# Nanobody substitutions against a bacterial acetyltransferase

Target acetyltransferase: MKNSLILIGGGGHCKSCIDVIEQEGRFAIAGILDKTELVGARILDYPIIGTDEEIPRLVPDHYFLITVGQIKSPSTRLAIYTKLKETGARIATIVSPRAYLSSHARLGEGSIIMHGATINAGATIGNNCIINSHALVEHDAIIHDHCHIATGAIINGGVAVYEQTFIGSRVMTREYITIGAESFVAGGMNIYRDLPKQSRVTPS

Starting nanobody, numbered sequentially along the chain: QVQLQESGGGLVQPGGSLRLSCAASGDISNLVSMGWYRQSPGKQRELVATILASGFTGHVYSVKGRFTISRENAKNAWYLQMNSLKPEDTGVYYCHAFFEGGRQSWGQGTQVTVSS

Predicted complex (target, then binder):
Amino acid sequence: MKNSLILIGGGGHCKSCIDVIEQEGRFAIAGILDKTELVGARILDYPIIGTDEEIPRLVPDHYFLITVGQIKSPSTRLAIYTKLKETGARIATIVSPRAYLSSHARLGEGSIIMHGATINAGATIGNNCIINSHALVEHDAIIHDHCHIATGAIINGGVAVYEQTFIGSRVMTREYITIGAESFVAGGMNIYRDLPKQSRVTPS
Amino acid sequence: QVQLQESGGGLVQPGGSLRLSCAASGDISNLVSMGWYRQSPGKQRELVATILASGFTGHVYSVKGRFTISRENAKNAWYLQMNSLKPEDTGVYYCHAFFEGGRQSWGQGTQVTVSS
């Protein structure tokens, strides 16, 4: 019997996570937690079985993965992660078999590496991160906790992305820059210089 | 292949009780959860209650406090105790098994009719 896994959040990101989990094959998905009104709905045939109020009763027998996405705000993922830690929950770390994760990289608890992502030598991925499909995190880059590096984004060598930051799809960074905490970078942008904390980079 | 057989349906007056049973035959070693679904006339099949291999149970809001899902490991059997039945609980009740890798099995269904 594979280790049992509860997913928290039954939206579109959850569908993508389910596919990665099924392909990796280390866990059996037992159910999904979401809002009361969604209990009974199914995501790729997996049922929403309760709300996050059930976490303490599920902790003894299950691993957890946060499958809520992160685009406008990191706050929901952060709150759930904090609740999981407070209850002593075991939080899964998931890596697609179609991703490349260097043996010289580090990967934190609760992070998910989606299909086709590349994490190069010397890179560090923090806790509770989403490294989305085909994203590239180059040598010696550091992605701090609670970040989402979206589809096809390129985080070049030596870049530091500080906590709770969203890097949009197909963003490209120059090497050796810093993107400050709690920043939002819209998809398709090129980032050539350091960004301070709480930057918001959008197309003009 | 796993086969599921429901029993225990029937006609009951409002406020009454029924106990549904689901017996599984075949290899259930990779079972993740069992569920009870119901289908009212003209509606889609909907989840009523689920029980995980761990013993955790979940119930949809409309039946919480009135229905209780349970299992008997020695018999590979699962039950739905339905109390305080209402006419809106009328429908065909299906046992459902969910396995590792996303495989599923459904029973044939048992009719529950709540009317005076």

All structures and effects on binding described here are computed, not measured in experiments.

## N30I, T50S and S54R

The nanobody's Asn30 (CDR1) grazes target Met1, while Thr50 and Ser54 (CDR2) rest against target Ile49 and Asp61. How does replacing all three affect binding?

Prediction: The variant is expected to hurt greatly, and no reliable binding pose emerges. Serine lacks threonine's methyl group, which may matter beside Ile49, and arginine may be too bulky despite the nearby acid.

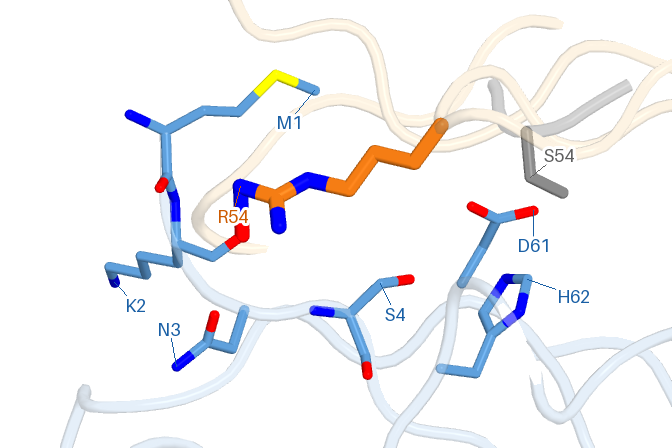
S54R near target Asp61 and His62, with the old side chain gray, the new one orange and target residues blue. Here and below, any dashes link polar atoms that lie close in one sampled model; some don't hold up in repeat predictions, and the text doesn't count them.

## F56L, G58M and H59I

In CDR2, Phe56 lies against target Ile49, Glu54 and Leu58, while Gly58 and His59 only brush target Ile49 and Val39, respectively. What follows from three aliphatic replacements?

Prediction: They are expected to hurt badly, leaving the nanobody's placement uncertain. Leucine may cover the target's helix less well than a flat ring, though the substitutions cannot be judged separately.

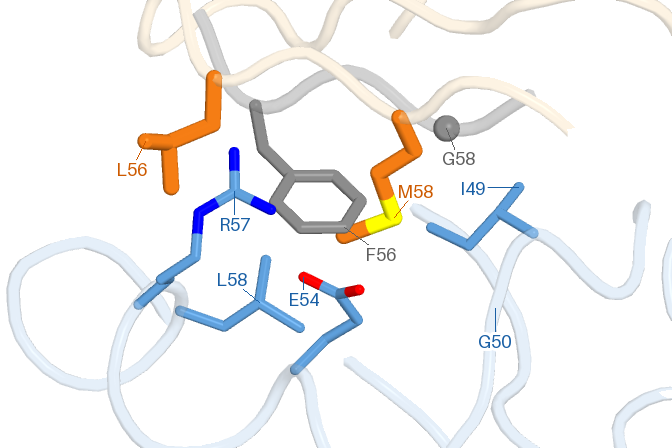
F56L and G58M beside target Ile49, Glu54, Arg57 and Leu58.

## V32P, G58A and G102R

Val32 (CDR1) contacts target Ala30. Gly58 skims target Ile49, and Gly102 (CDR3) skims target Tyr46. How does this combination fare?

Prediction: It is expected to help and becomes the best design so far. Pro32 spans target Ala28, Ile29 and Ala30, Ala58 settles against Ile49, and Arg102 reaches target Glu22. Giving both glycines side chains plausibly adds enough contact to offset losses elsewhere, including Gln104's hydrogen bond to target Arg42.

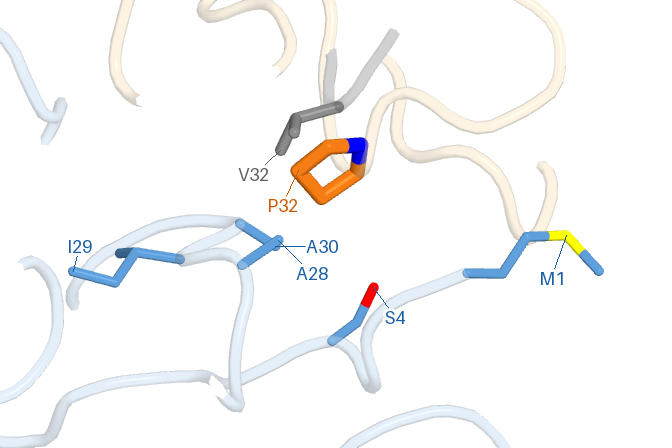
V32P beside target Ala28, Ile29 and Ala30.

## L52T and F56L

In CDR2, Leu52 sits against target Ala30 and Ile49, and Phe56 against the helical target residues Glu54, Arg57 and Leu58. What happens when both shrink?

Prediction: Expect the pair to hurt severely, with no dependable pose. Both substitutions remove nonpolar surface, which may leave this largely hydrophobic patch poorly covered.

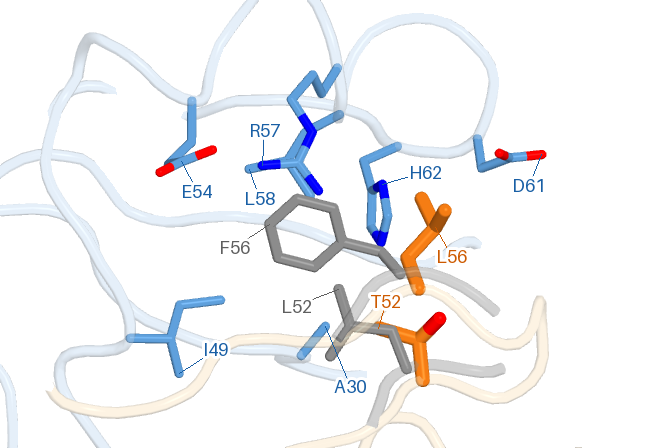
F56L and L52T, overlaid on the earlier design's pose, near target Ala30, Ile49 and Leu58.

## S33Y and S54H

Ser33 (CDR1) touches target Ala30 and hydrogen-bonds to its backbone, while Ser54 adjoins target Asp61. What do rings do at these positions?

Prediction: The rings are expected to hurt substantially, and the complex cannot be modelled with confidence. Serine fits close against a surface, so either larger side chain could crowd the target's loops.

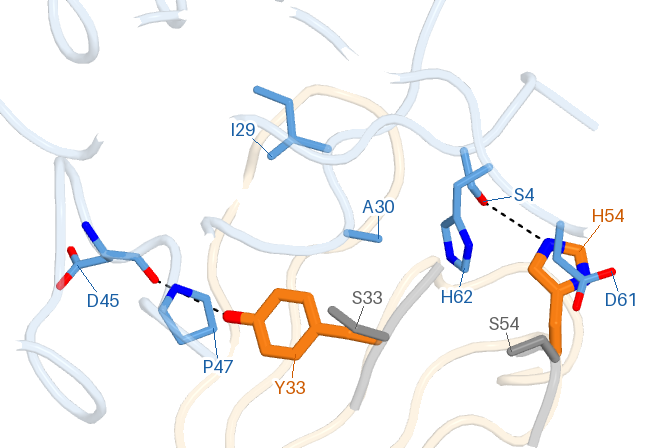
S33Y and S54H near target Ala30, Asp61 and His62.

## P32V and Q104S

Pro32 covers target Ala28 through Ala30, and Gln104 (CDR3) leans on and hydrogen-bonds to target Asp45. What comes of restoring valine and shortening the glutamine?

Prediction: This is expected to help, and the variant replaces the best design so far. Val32 keeps only Ala30, and Ser104 makes no lasting contact. However, Arg102 gains a salt bridge with Asp45 and packing against target Tyr46. The shorter residue at 104 may make room for it.

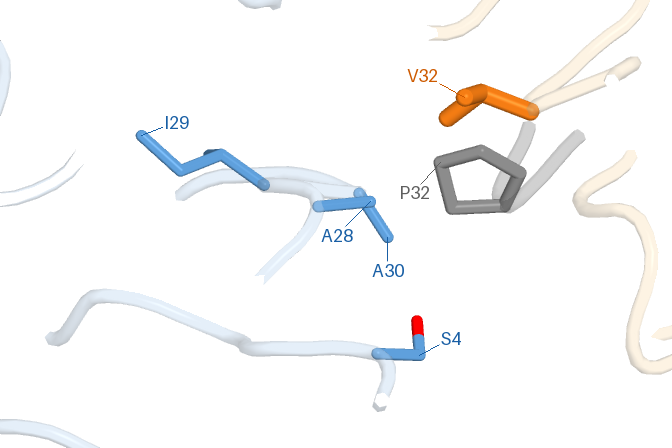
P32V next to target Ala28, Ile29 and Ala30.

## F56R and R102A

Phe56 contacts target Ile49, Glu54, Arg57 and Leu58. Arg102 rests on target Tyr46 and forms salt bridges with target Glu22 and Asp45. What if one position gains an arginine and the other loses one?

Prediction: The exchange is expected to hurt heavily and yields no credible pose. Alanine cannot form salt bridges, and Arg56 would bring positive charge near target Arg57. Either could be responsible.

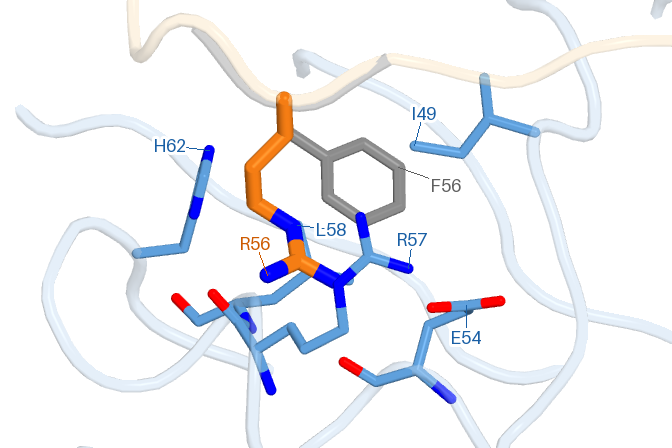
F56R, overlaid on the earlier design's pose, near target Ile49, Glu54, Arg57 and Leu58.

## L31K and L52W

Leu31 (CDR1) has only a glancing contact with target Met1, and Leu52 meets target Ala30. How do lysine and tryptophan compare?

Prediction: Together they are expected to hurt a great deal, and the pose becomes unreliable. Tryptophan may overfill the space beside Ala30, while lysine adds positive charge near target Lys2.

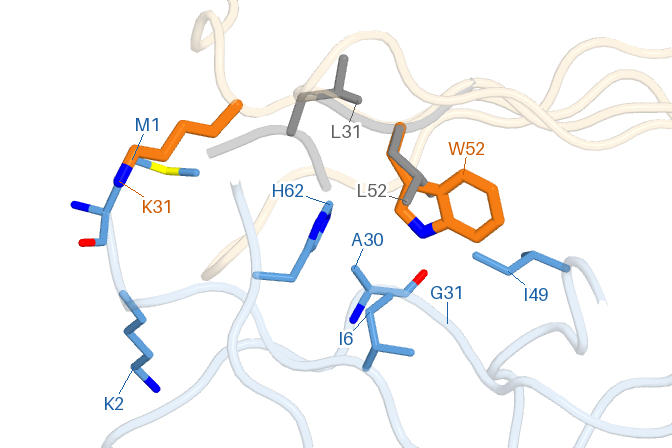
L52W and L31K, overlaid on the earlier design's pose, near target Met1, Lys2, Ala30 and Ile49.

## N30D and L31D

Asn30 lies against target Met1, which Leu31 just reaches. What is the effect of two aspartates in CDR1?

Prediction: A large loss follows: the pair is expected to hurt, with no convincing placement on the target. Charged groups suit a methionine side chain poorly, though such sparse contacts do not fully explain the result.

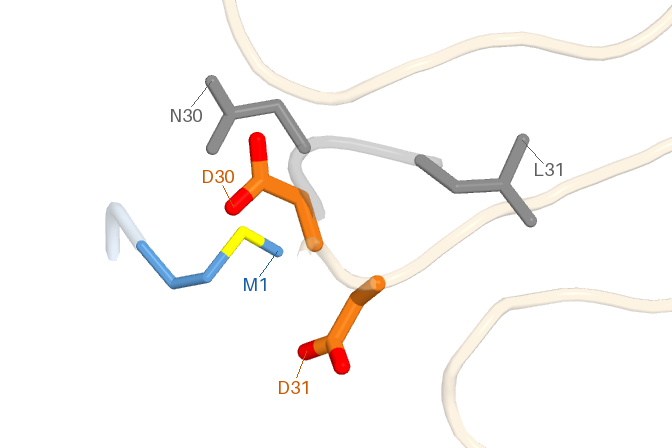
L31D and N30D, overlaid on the earlier design's pose, beside target Met1.

## A58M and F98L

Ala58 touches target Ile49, and Phe98 (CDR3) touches target Tyr46. What happens when the first grows and the second loses its ring?

Prediction: Binding is expected to stay about the same, so the best design so far stands. Met58 reaches target Val39 as well as Ile49, and Leu98 keeps Tyr46, but Arg102 loses its salt bridge to target Asp45. Gains and losses may cancel. Since Met58 is tolerated here, suspicion for the earlier CDR2 triple shifts toward F56L or H59I.

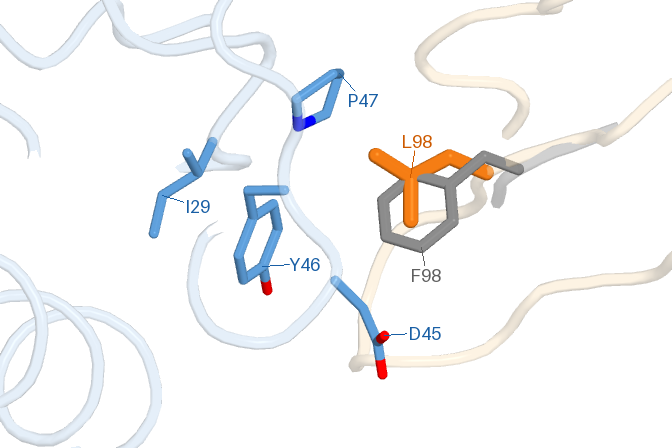
F98L beside target Asp45, Tyr46 and Pro47.

## L31V, E100R and R102G

Leu31 grazes target Met1. Glu100 (CDR3) contacts target Met1, Lys2 and Ala28 and hydrogen-bonds to the Lys2 backbone, while Arg102 engages target Glu22, Asp45 and Tyr46. How does this rearrangement of charge fare?

Prediction: It is expected to hurt considerably. Arg100 keeps the backbone bond and adds a hydrogen bond to target Ser4, but Val31 has no stable contact and Gly102 merely brushes Lys2. Losing the salt bridges, and swapping an acid for a base near Lys2, probably outweigh the additions.

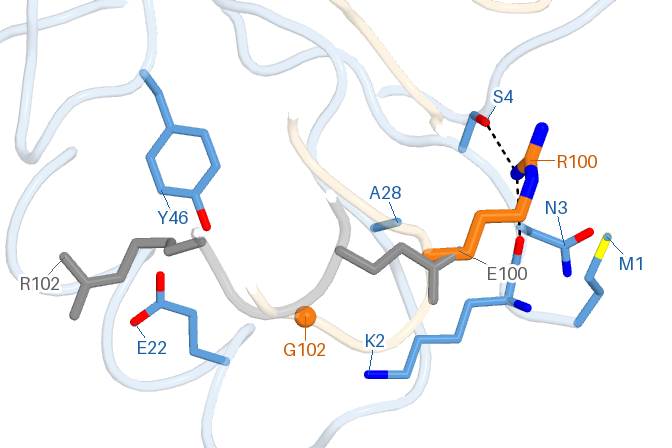
E100R and R102G with target Lys2, Ser4, Glu22 and Tyr46.

## S29N, T50S and L52S

Ser29 (CDR1) is at the fringe of target Met1, Thr50 meets target Ile49, and Leu52 meets target Ala30. What do these polar replacements do?

Prediction: They are expected to hurt sharply, and no trustworthy pose is found. The two serines probably leave too little nonpolar surface facing Ala30 and Ile49.

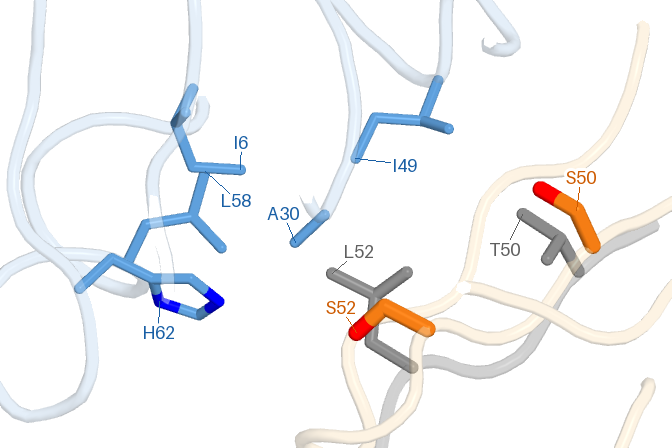
L52S and T50S near target Ala30, Ile49 and Leu58.

## V32Y and F56L

Val32 rests on target Ala30, and Phe56 on target Ile49, Glu54, Arg57 and Leu58. What if CDR1 gains a ring while CDR2 gives one up?

Prediction: The trade is expected to hurt markedly, leaving the binding mode unresolved. Tyrosine may crowd Ala30, but F56L has now accompanied a large loss with three different sets of partners, making it the stronger suspect.

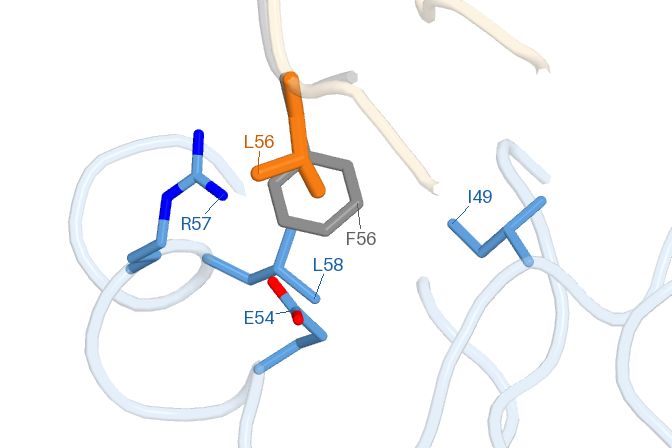
F56L beside target Ile49, Glu54, Arg57 and Leu58.

## S29I and F56I

Ser29 scarcely reaches target Met1, whereas Phe56 lies across target Ile49 and the adjacent helix. How does isoleucine perform at both sites?

Prediction: This variant is expected to hurt greatly and lacks a reliable pose. Position 29 is peripheral, so the likelier cause is position 56, where hydrophobicity without a ring seems insufficient.

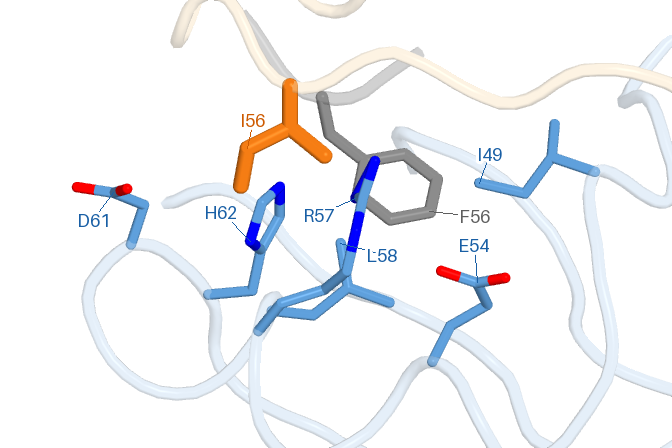
F56I near target Ile49, Glu54, Arg57 and Leu58.

## L31T, T50V and S54E

Leu31 brushes target Met1, Thr50 contacts target Ile49, and Ser54 contacts target Asp61. What results from changing these three?

Prediction: The set is expected to hurt badly. Thr31 and Val50 keep the old contacts, and Glu54 gains hydrogen bonds to target Ser4 and His62. Yet it also places an acid against Asp61, and Phe56 and Ala58 slip off Ile49. Charge repulsion is a plausible cause, though unproven.

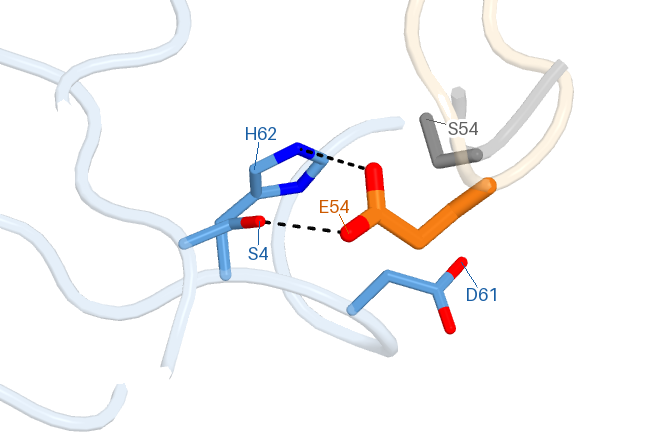
S54E beside target Ser4, Asp61 and His62.

## N30V and L31F

Asn30 contacts target Met1, and Leu31 only skims it. What happens with valine and phenylalanine in their place?

Prediction: The pair is expected to help, giving a new best design so far. Val30 lies against Met1, a reasonable nonpolar match, while Phe31 has no persistent target contact. Elsewhere, Val32 gains target Ala28, Leu52 regains target Ile49, and Thr57 forms a backbone hydrogen bond to target Arg57. Phe56 and Ala58 lose Ile49, and Glu100 loses Ala28. Several of these shifts also occurred in the preceding variant, so the contacts explain the gain only partly.

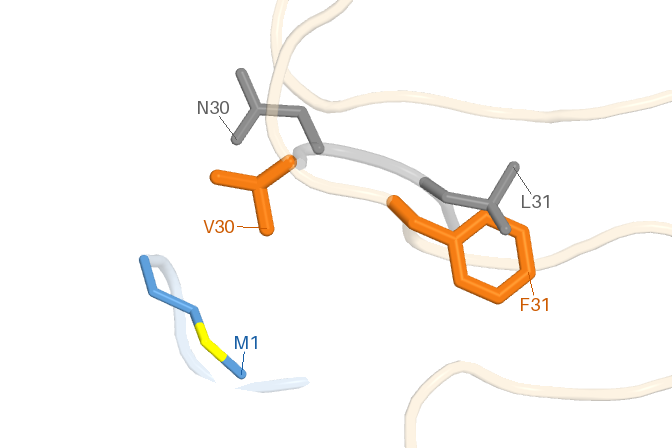
N30V and L31F beside target Met1.

## The overall best design

Final sequence: QVQLQESGGGLVQPGGSLRLSCAASGDISVFVSMGWYRQSPGKQRELVATILASGFTAHVYSVKGRFTISRENAKNAWYLQMNSLKPEDTGVYYCHAFFEGRRSSWGQGTQVTVSS

This nanobody carries N30V, L31F, G58A, G102R and Q104S. It has a confidently modelled interface and is predicted to bind far better than the starting design.

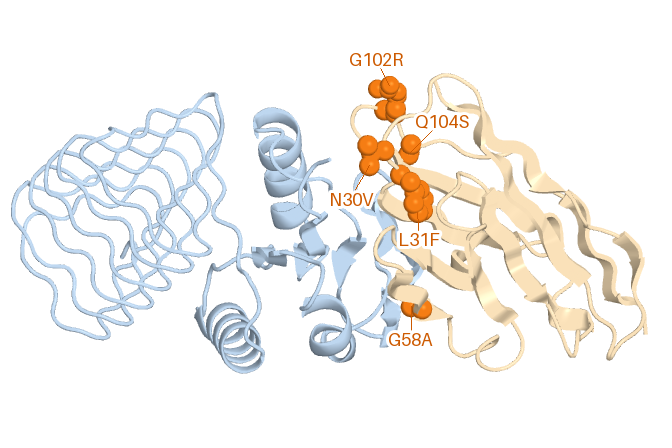
The final complex, with the target pale blue, the nanobody pale orange and side chains that differ from the start as orange spheres.

## What this target wants from a binder

Because substitutions always came in groups, each preference is an inference.

The predictions favor a closely fitted CDR2: Phe56 against target Glu54, Arg57 and Leu58, Leu52 over target Ala30 and Ile49, Thr50 against Ile49, and a small serine at 54 beside target Asp61. Every variant altering one of these four fares far worse. Position 58 accepts alanine or methionine.

In CDR1, they favor valine at 30 against target Met1, valine or proline at 32 over target Ala28 and Ala30, and serine at 33. Phenylalanine at 31 accompanies a gain without a steady contact.

In CDR3, they favor a hydrophobic residue at 98 against target Tyr46, Glu100 by target Lys2, and serine at 104, which hydrogen-bonds to target Asp45 in the final model. Arg102 appears worth keeping, although its salt bridges are not among that model's contacts. Framework residues Tyr37 and Trp106 rest on target Arg42, and Leu47 on target Gly40.

The predictions argue against removing the ring at 56, shrinking or enlarging 52, putting bulk or charge at 54, and charging 30 or 31.